# A nanobody against a DUF86 domain-containing protein

The target, a DUF86 domain-containing protein: MSKKGREITDYLNDILGSINDVKEFVSGMTYDAFAADKKTVNAVIRSLEVLGEATKHVPASFRNRHPNIPWNKMAGMRDVLIHDYMGVDLKTVWKVAQERLPEIKPLVEGVVSEKGNE

The starting nanobody: QVQLVESGGGLVQAGGSLRLSCAASESISSLHVMGWFRQAPGPEREFVATIVISSGRTYYRNSVKGRFTISRDNAKNTVYLQMNNMKPEDTAVYYCAADDGDPRNYTPGFDYWGQGTQVTVSS

Folding the sequences together gives this model.
């Protein structure tokens, strides 16, 4: 992930790409299959890291024009889900993958289609 | 603990209008964002419109801009979706959703959802 403060659409597309990747990774799985599949769990966690990092690079002025998007939670979600001593909160990661990312995806898509100078 | 109840769905002819209502069980002034999503058979739920409760700022899916208007009435704890010049592709179950903005909820998304109301646009 490169930092480019001037190319907002790159970061928005990274957010969307990360959401789409998570959907693909968990496609057709049950929770029990997901929780037992270390490779898939790690891939989802990595995608959430990319989502959070890309969100941090979206300029504050742009985020303030779109307050209907939960930018702060998107940027910080990975840190909340990963606990140093307790490991990964797999049930919440699963809920994010199955429910929360699909809820925010169309909001981000709407912003990409509206494209402005910032 | 907010409960959302949609009403106003039904059958409408192409070119017609419907107004959906979403009544909240508690004051909506404590919520951050409310909005409408829709789901037709097949793919995932689509965003339709959102409103930031504190400011009244609105955001729309491109395909409904100029035809649909989201609004709020804080005194009635209700959000509306006025749908004009309706098209067959608007046929879907419409859901009201709310993000309460509670920092103790650590995941992004909408915390509360209604049960949905069917909207059918006939040609």
């Amino acid at each position: 992930m490169s930092k480019k403060g001037r190319e907002i659409t790159d970061y928005l597309n990274d957010i969307l790409g990360s959401i789409n990747d998570v959907k693909e990774f968990v496609s057709g799985m049950t929770y029990d299959a997901f929780a037992a599949d270390k490779k898939t769990v790690n891939a989802v966690i990595r995608s959430l890291e990319v989502l959070g990092e890309a969100t941090k690079h979206v300029p504050a002025s742009f985020r303030n024009r779109h307050p209907n998007i939960p930018w702060n939670k998107m940027a910080g979600m990975r840190d909340v889900l990963i606990h140093d001593y307790m490991g990964v909160d797999l049930k919440t990661v699963w809920k994010v993958a199955q429910e929360r990312l699909p809820e925010i995806k169309p909001l981000v898509e709407g912003v990409v289609s509206e494209k402005g100078n910032e | 603990q907010v409960q959302l109840v949609e009403s106003g769905g039904g059958l409408v002819q192409a070119g017609g209008s419907l107004r959906l209502s979403c009544a909240a069980s508690e004051s909506i002034s404590s919520l951050h964002v409310m909005g409408w999503f829709r789901q037709a058979p097949g793919p995932e739920r689509e965003f339709v419109a959102t409103i930031v409760i504190s400011s009244g700022r609105t955001y729309y899916r491109n395909s409904v801009k100029g035809r649909f208007t989201i609004s709020r009435d804080n005194a009635k704890n209700t959000v509306y979706l006025q749908m004009n010049n309706m098209k067959p592709e608007d046929t879907a179950v419409y859901y009201c959703a709310a993000d309460d903005g509670d920092p103790r909820n650590y995941t992004p998304g909408f915390d509360y959802w209604g049960q949905g109301t069917q909207v059918t646009v006939s040609s």

The site combined a target loop, H66 to P70, with helical surfaces around K73 to V80 and T92 to E114. The nanobody's CDR1 and CDR2 met the loop, CDR3 lay against the helices, and framework residues lined the rim. Numbering is sequential along each chain, not an antibody scheme.

All structures and binding changes here were computed, and none was measured at the bench. Each step mutated the template, meaning the best design so far, and was compared with it.

## CDR3 and the neighbouring loops

The first step tried N to P at position 105, and predicted binding dropped sharply. The binder's N105 had made a backbone hydrogen bond to target K73, whereas the variant could not be placed reliably. Proline lacks an amide hydrogen and restricts the backbone, either of which could have upset the loop.

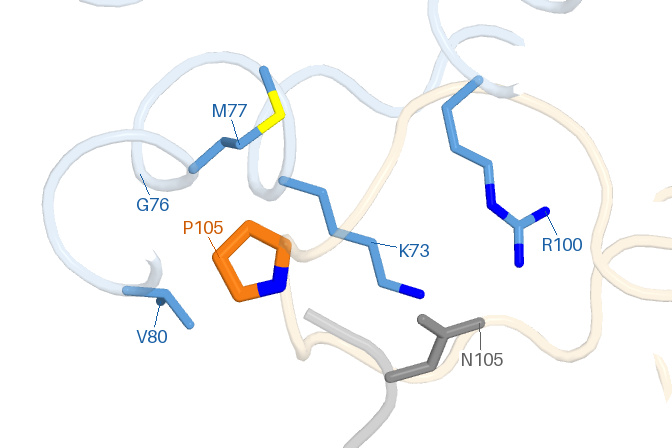
N to P at position 105, overlaid on the template's pose near target K73 and M77, with the old side chain gray, the new one orange and target residues blue. The close-ups each come from a single predicted structure, whose polar contacts are dashed; the text follows the consensus of the predictions, so the two can differ.

In the variant with T to S at position 107, the modelled interaction was greatly weakened. Threonine had rested on target V96 and hydrogen-bonded to target R100; with serine, the binding mode was uncertain. Serine retains the hydroxyl, so the missing methyl group suggested a need for nonpolar bulk.

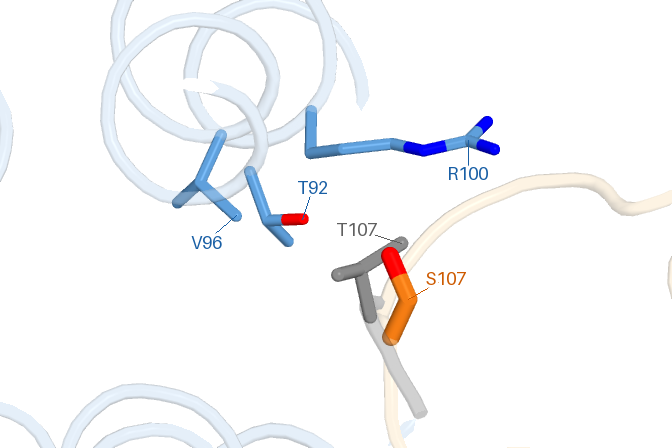
T to S at position 107, beside target T92, V96 and R100.

Next came H to Y at position 32 with N to S at position 105, and this variant was expected to bind much worse. The binder's H32 had hydrogen-bonded to the backbone of target P67, and its N105 to target K73. With no dependable model of the complex, I could not separate the two effects.

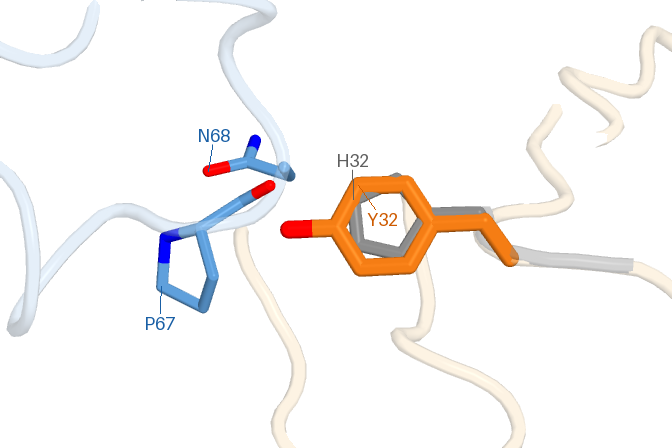
H to Y at position 32, overlaid on the template's pose beside target P67 and N68.

F to L at position 110 gave a far worse predicted binder. The phenylalanine had lain against target L107 while its backbone hydrogen-bonded to target R100 and E103. Leucine yielded no trustworthy placement, perhaps because a smaller side chain could not brace that backbone.

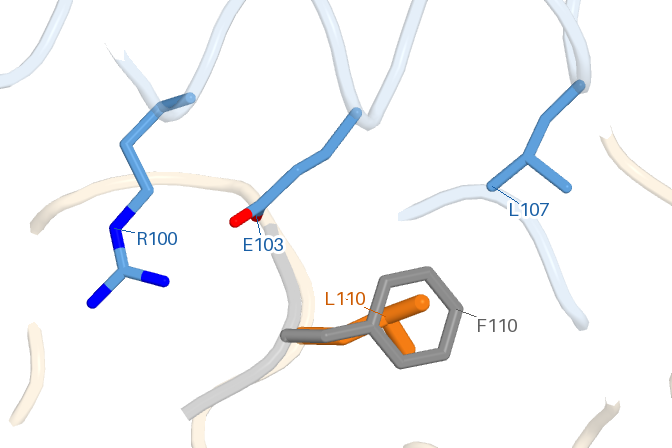
F to L at position 110, with target R100, E103 and L107.

The fifth step tried R to L at position 57 with G to Y at position 109, and computed binding fell steeply, leaving the docking unresolved. The binder's R57 had contacted target R65 and hydrogen-bonded to its backbone, which a leucine side chain cannot do. Its G109 had only grazed target P70, R100, E103 and I104, where a ring might be crowded. Either mutation could have been responsible.

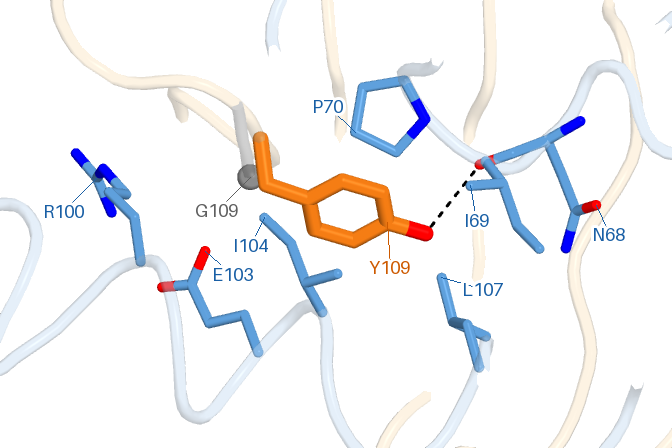
G to Y at position 109, among target P70, R100, E103 and I104.

With F to M at position 110, the predicted interaction was again much weakened, and no convincing complex emerged. Methionine is hydrophobic and flexible, yet it did no more than leucine to replace the ring against target L107. I inferred that aromatic shape mattered here.

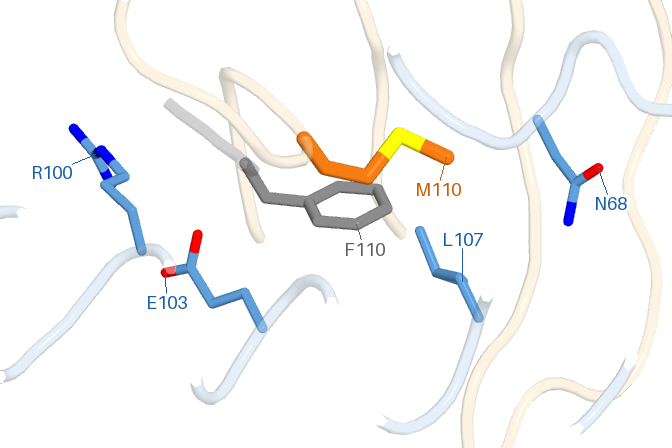
F to M at position 110, near target R100, E103 and L107.

The variant with P to D at position 108 was expected to bind far worse. Proline had nestled among target P70, K73, M74, M77 and I104, and the aspartate variant found no settled position. Putting a carboxylate in this largely nonpolar pocket was probably costly, as was freeing the backbone.

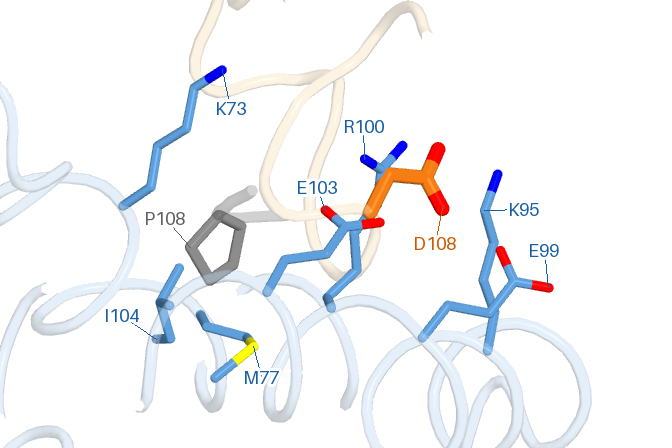
P to D at position 108, overlaid on the template's pose near target K73, M77 and I104.

## CDR2, CDR1 and the CDR3 contacts

Y to L at position 59 with F to L at position 110 made a much poorer predicted binder, with no reliable orientation. The binder's Y59 had hydrogen-bonded to the backbone of target R65 and leaned on target H66 and N68. Since the mutation at 110 had been very damaging alone, the pair said little about position 59.

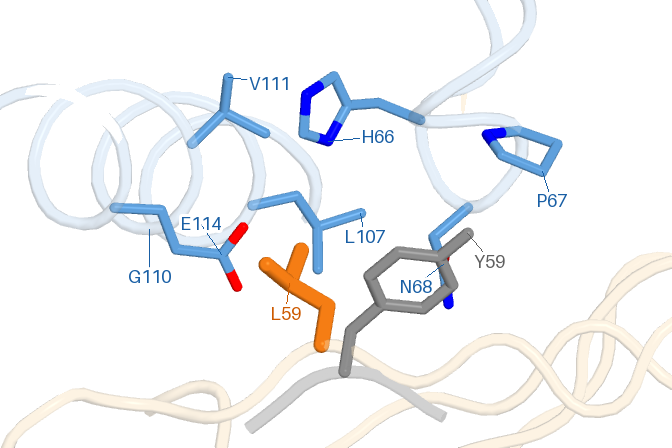
Y to L at position 59, with target H66, N68, L107 and V111.

The ninth step tried H to L at position 32 with T to Y at position 107, and modelled binding dropped heavily. Leucine could not replace histidine's hydrogen bond to target P67, and tyrosine may have been too large for threonine's place by target V96. The complex was too uncertain to test either idea, and the starting design remained the template.

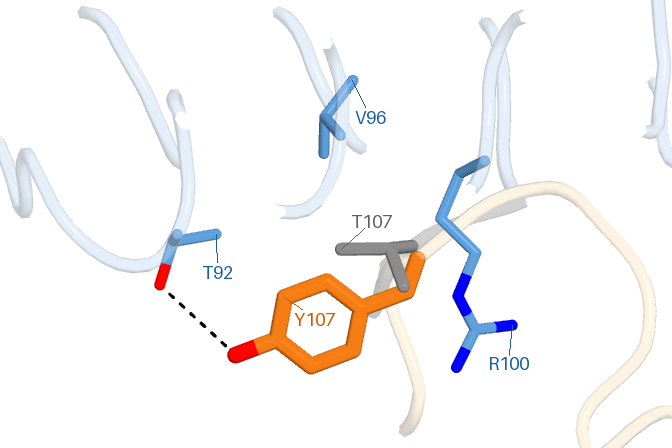
T to Y at position 107, beside target T92, V96 and R100.

With Y to L at position 59 alone, the predicted interaction was strengthened. Leucine gave up the tyrosine's contacts with target R65 and H66, kept N68, and reached target L107, G110 and V111, a nonpolar patch that plausibly suited it better.

Nearby, binder R57 gained contact with target P67, a backbone hydrogen bond to target N68 and a salt bridge to target E114. Binder K65 lost its own bridge to E114, while binder V33 and N62 lost contact with target N68 and S113, respectively. This variant became the template.

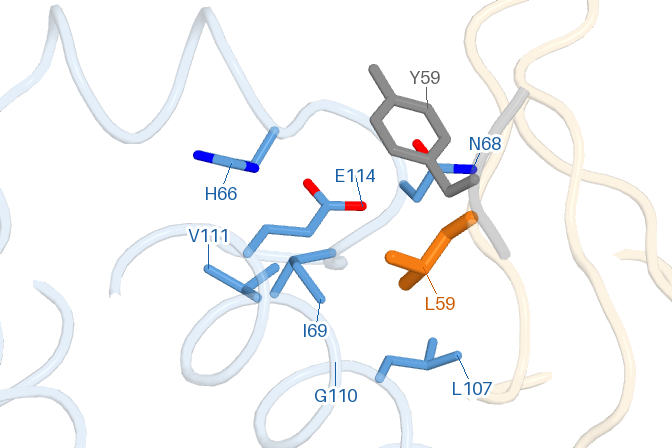
Y to L at position 59, among target N68, L107, G110 and V111.

## CDR3 along the helices

The variant with D to N at position 100 was expected to bind about the same. Neither side chain made a persistent target contact, so the charge apparently mattered little. The salt bridge to target E114 passed from binder R57 back to binder K65, and the template was retained.

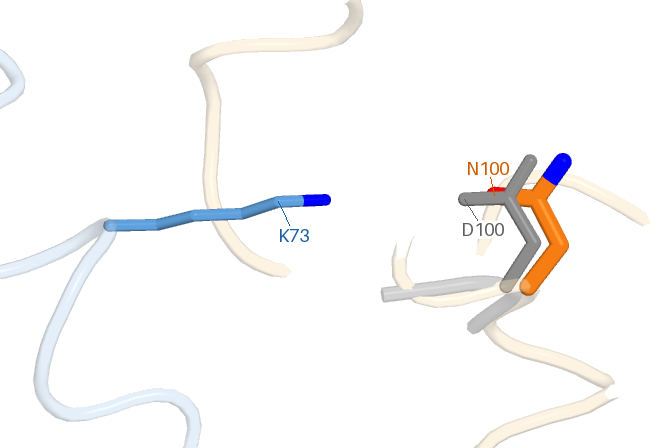
D to N at position 100, with target K73.

Y to F at position 106 with T to L at position 107 gave a better predicted binder. Phenylalanine kept tyrosine's contact with target V80. In the template, threonine had only rested on target V96; leucine instead lay against target T92, K95 and R100, with a backbone hydrogen bond to R100. The aliphatic stems of lysine and arginine can make good partners for leucine.

Binder P108 also gained a backbone hydrogen bond to target R100 as binder F110 lost its own. F110 now touched target E103, and binder N62 regained its bond to target S113. Neither mutation was tested alone, so the credit belonged to the pair, and both entered the template.

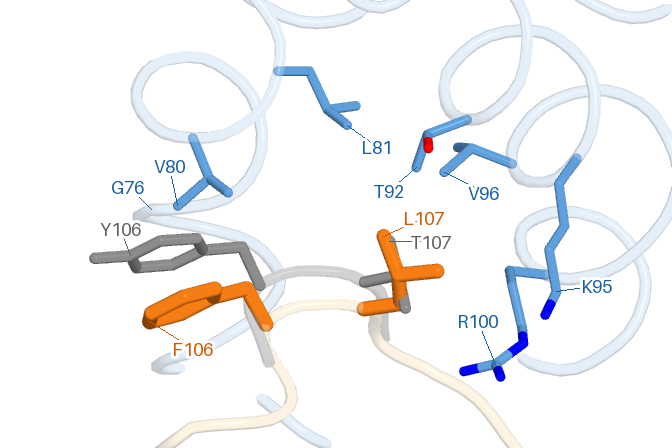
Y to F at position 106 and T to L at position 107, near target V80, T92, K95 and R100.

The next step tried L to Y at position 107, and predicted binding dropped sharply. Tyrosine kept target T92 and the backbone bond to target R100, but traded packing against K95 and R100 for V96. Binder F110 also stopped packing against target E103. These modest shifts did not fully explain so large a loss, though a medium aliphatic side chain seemed to fit best. Leucine stayed.

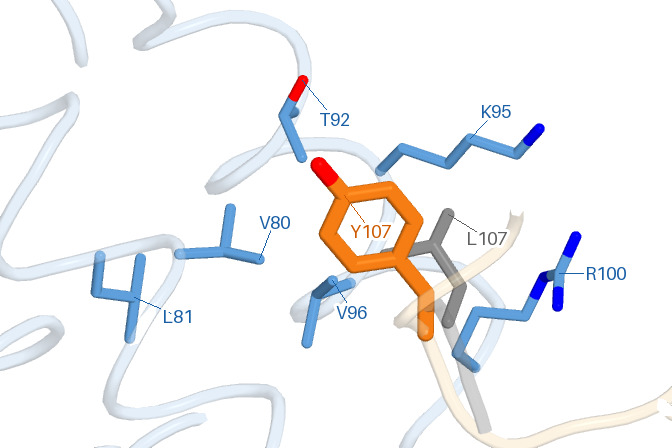
L to Y at position 107, among target T92, K95, V96 and R100.

## The target loop and nearby K73

In the variant with H to Y at position 32 and L to Y at position 59, the modelled interaction was weakened. Y32 kept the hydrogen bond to target P67 and added packing there. Y59 returned to target R65 and H66 and touched P67, abandoning target L107, G110 and V111.

Binder R57 and N62 lost contacts, while binder D102 and L107 gained some. Reversing the earlier favorable mutation at 59 was the likelier cause, although position 32 was not isolated. Neither mutation was kept.

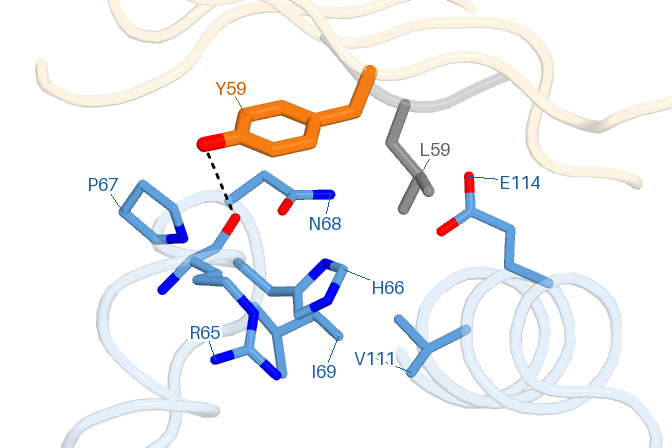
L to Y at position 59, with target R65, H66, P67, N68 and V111.

The variant with G to V at position 101 was expected to bind about as well as the template. Glycine had merely brushed target K73, and valine found no lasting partner. Binder L107 picked up target V96 without evident benefit, so the template stood.

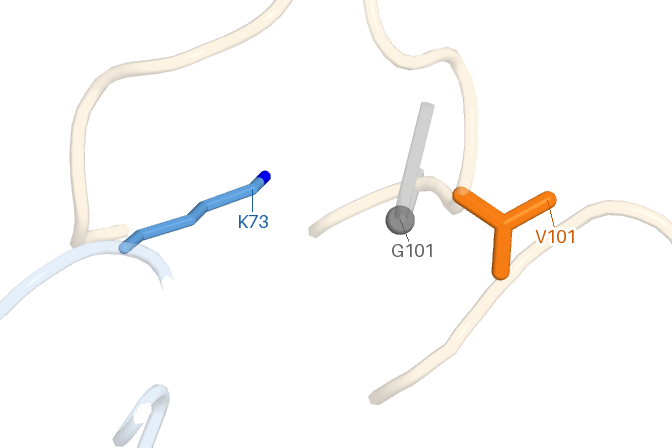
G to V at position 101, beside target K73.

## What the target wants from a binder

The best design carried Y to L at position 59, Y to F at position 106 and T to L at position 107. It was predicted to bind far better than the start, with a confidently modelled interface.

Its sequence: QVQLVESGGGLVQAGGSLRLSCAASESISSLHVMGWFRQAPGPEREFVATIVISSGRTLYRNSVKGRFTISRDNAKNTVYLQMNNMKPEDTAVYYCAADDGDPRNFLPGFDYWGQGTQVTVSS

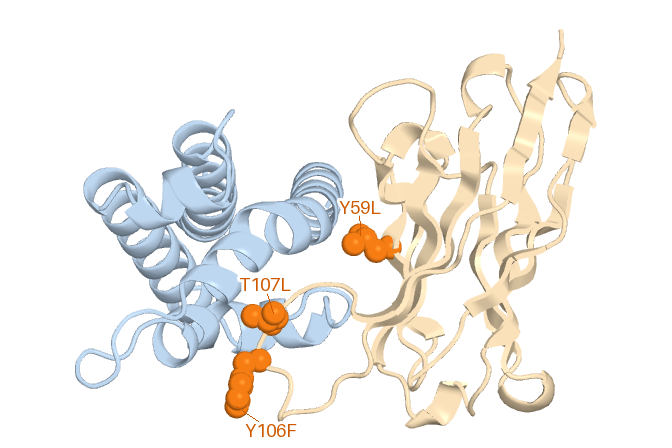
The whole final complex, with the target pale blue, the binder pale orange and the side chains that differ from the start as orange spheres.

The predictions favored a well-fitted nonpolar core in CDR3. Binder P108 filled the pocket by target M74, M77 and I104, and the ring of binder F110 covered target L107. They also favored phenylalanine at 106, against target V80, paired with leucine at 107, against target T92, K95 and R100. In CDR2 they preferred leucine at 59, reaching target L107, G110 and V111.

Polar contacts framed this core in the final model. Binder H32, T50 and R57 hydrogen-bonded to the target's R65 to N68 stretch, and binder D99 and D111 formed salt bridges with target K73 and R100, though none of these was tested singly.

The predictions argued against proline at binder position 105, serine or tyrosine at 107, aspartate at 108, and leucine or methionine at 110. Asparagine at 100 and valine at 101 were tolerated but offered no predicted gain.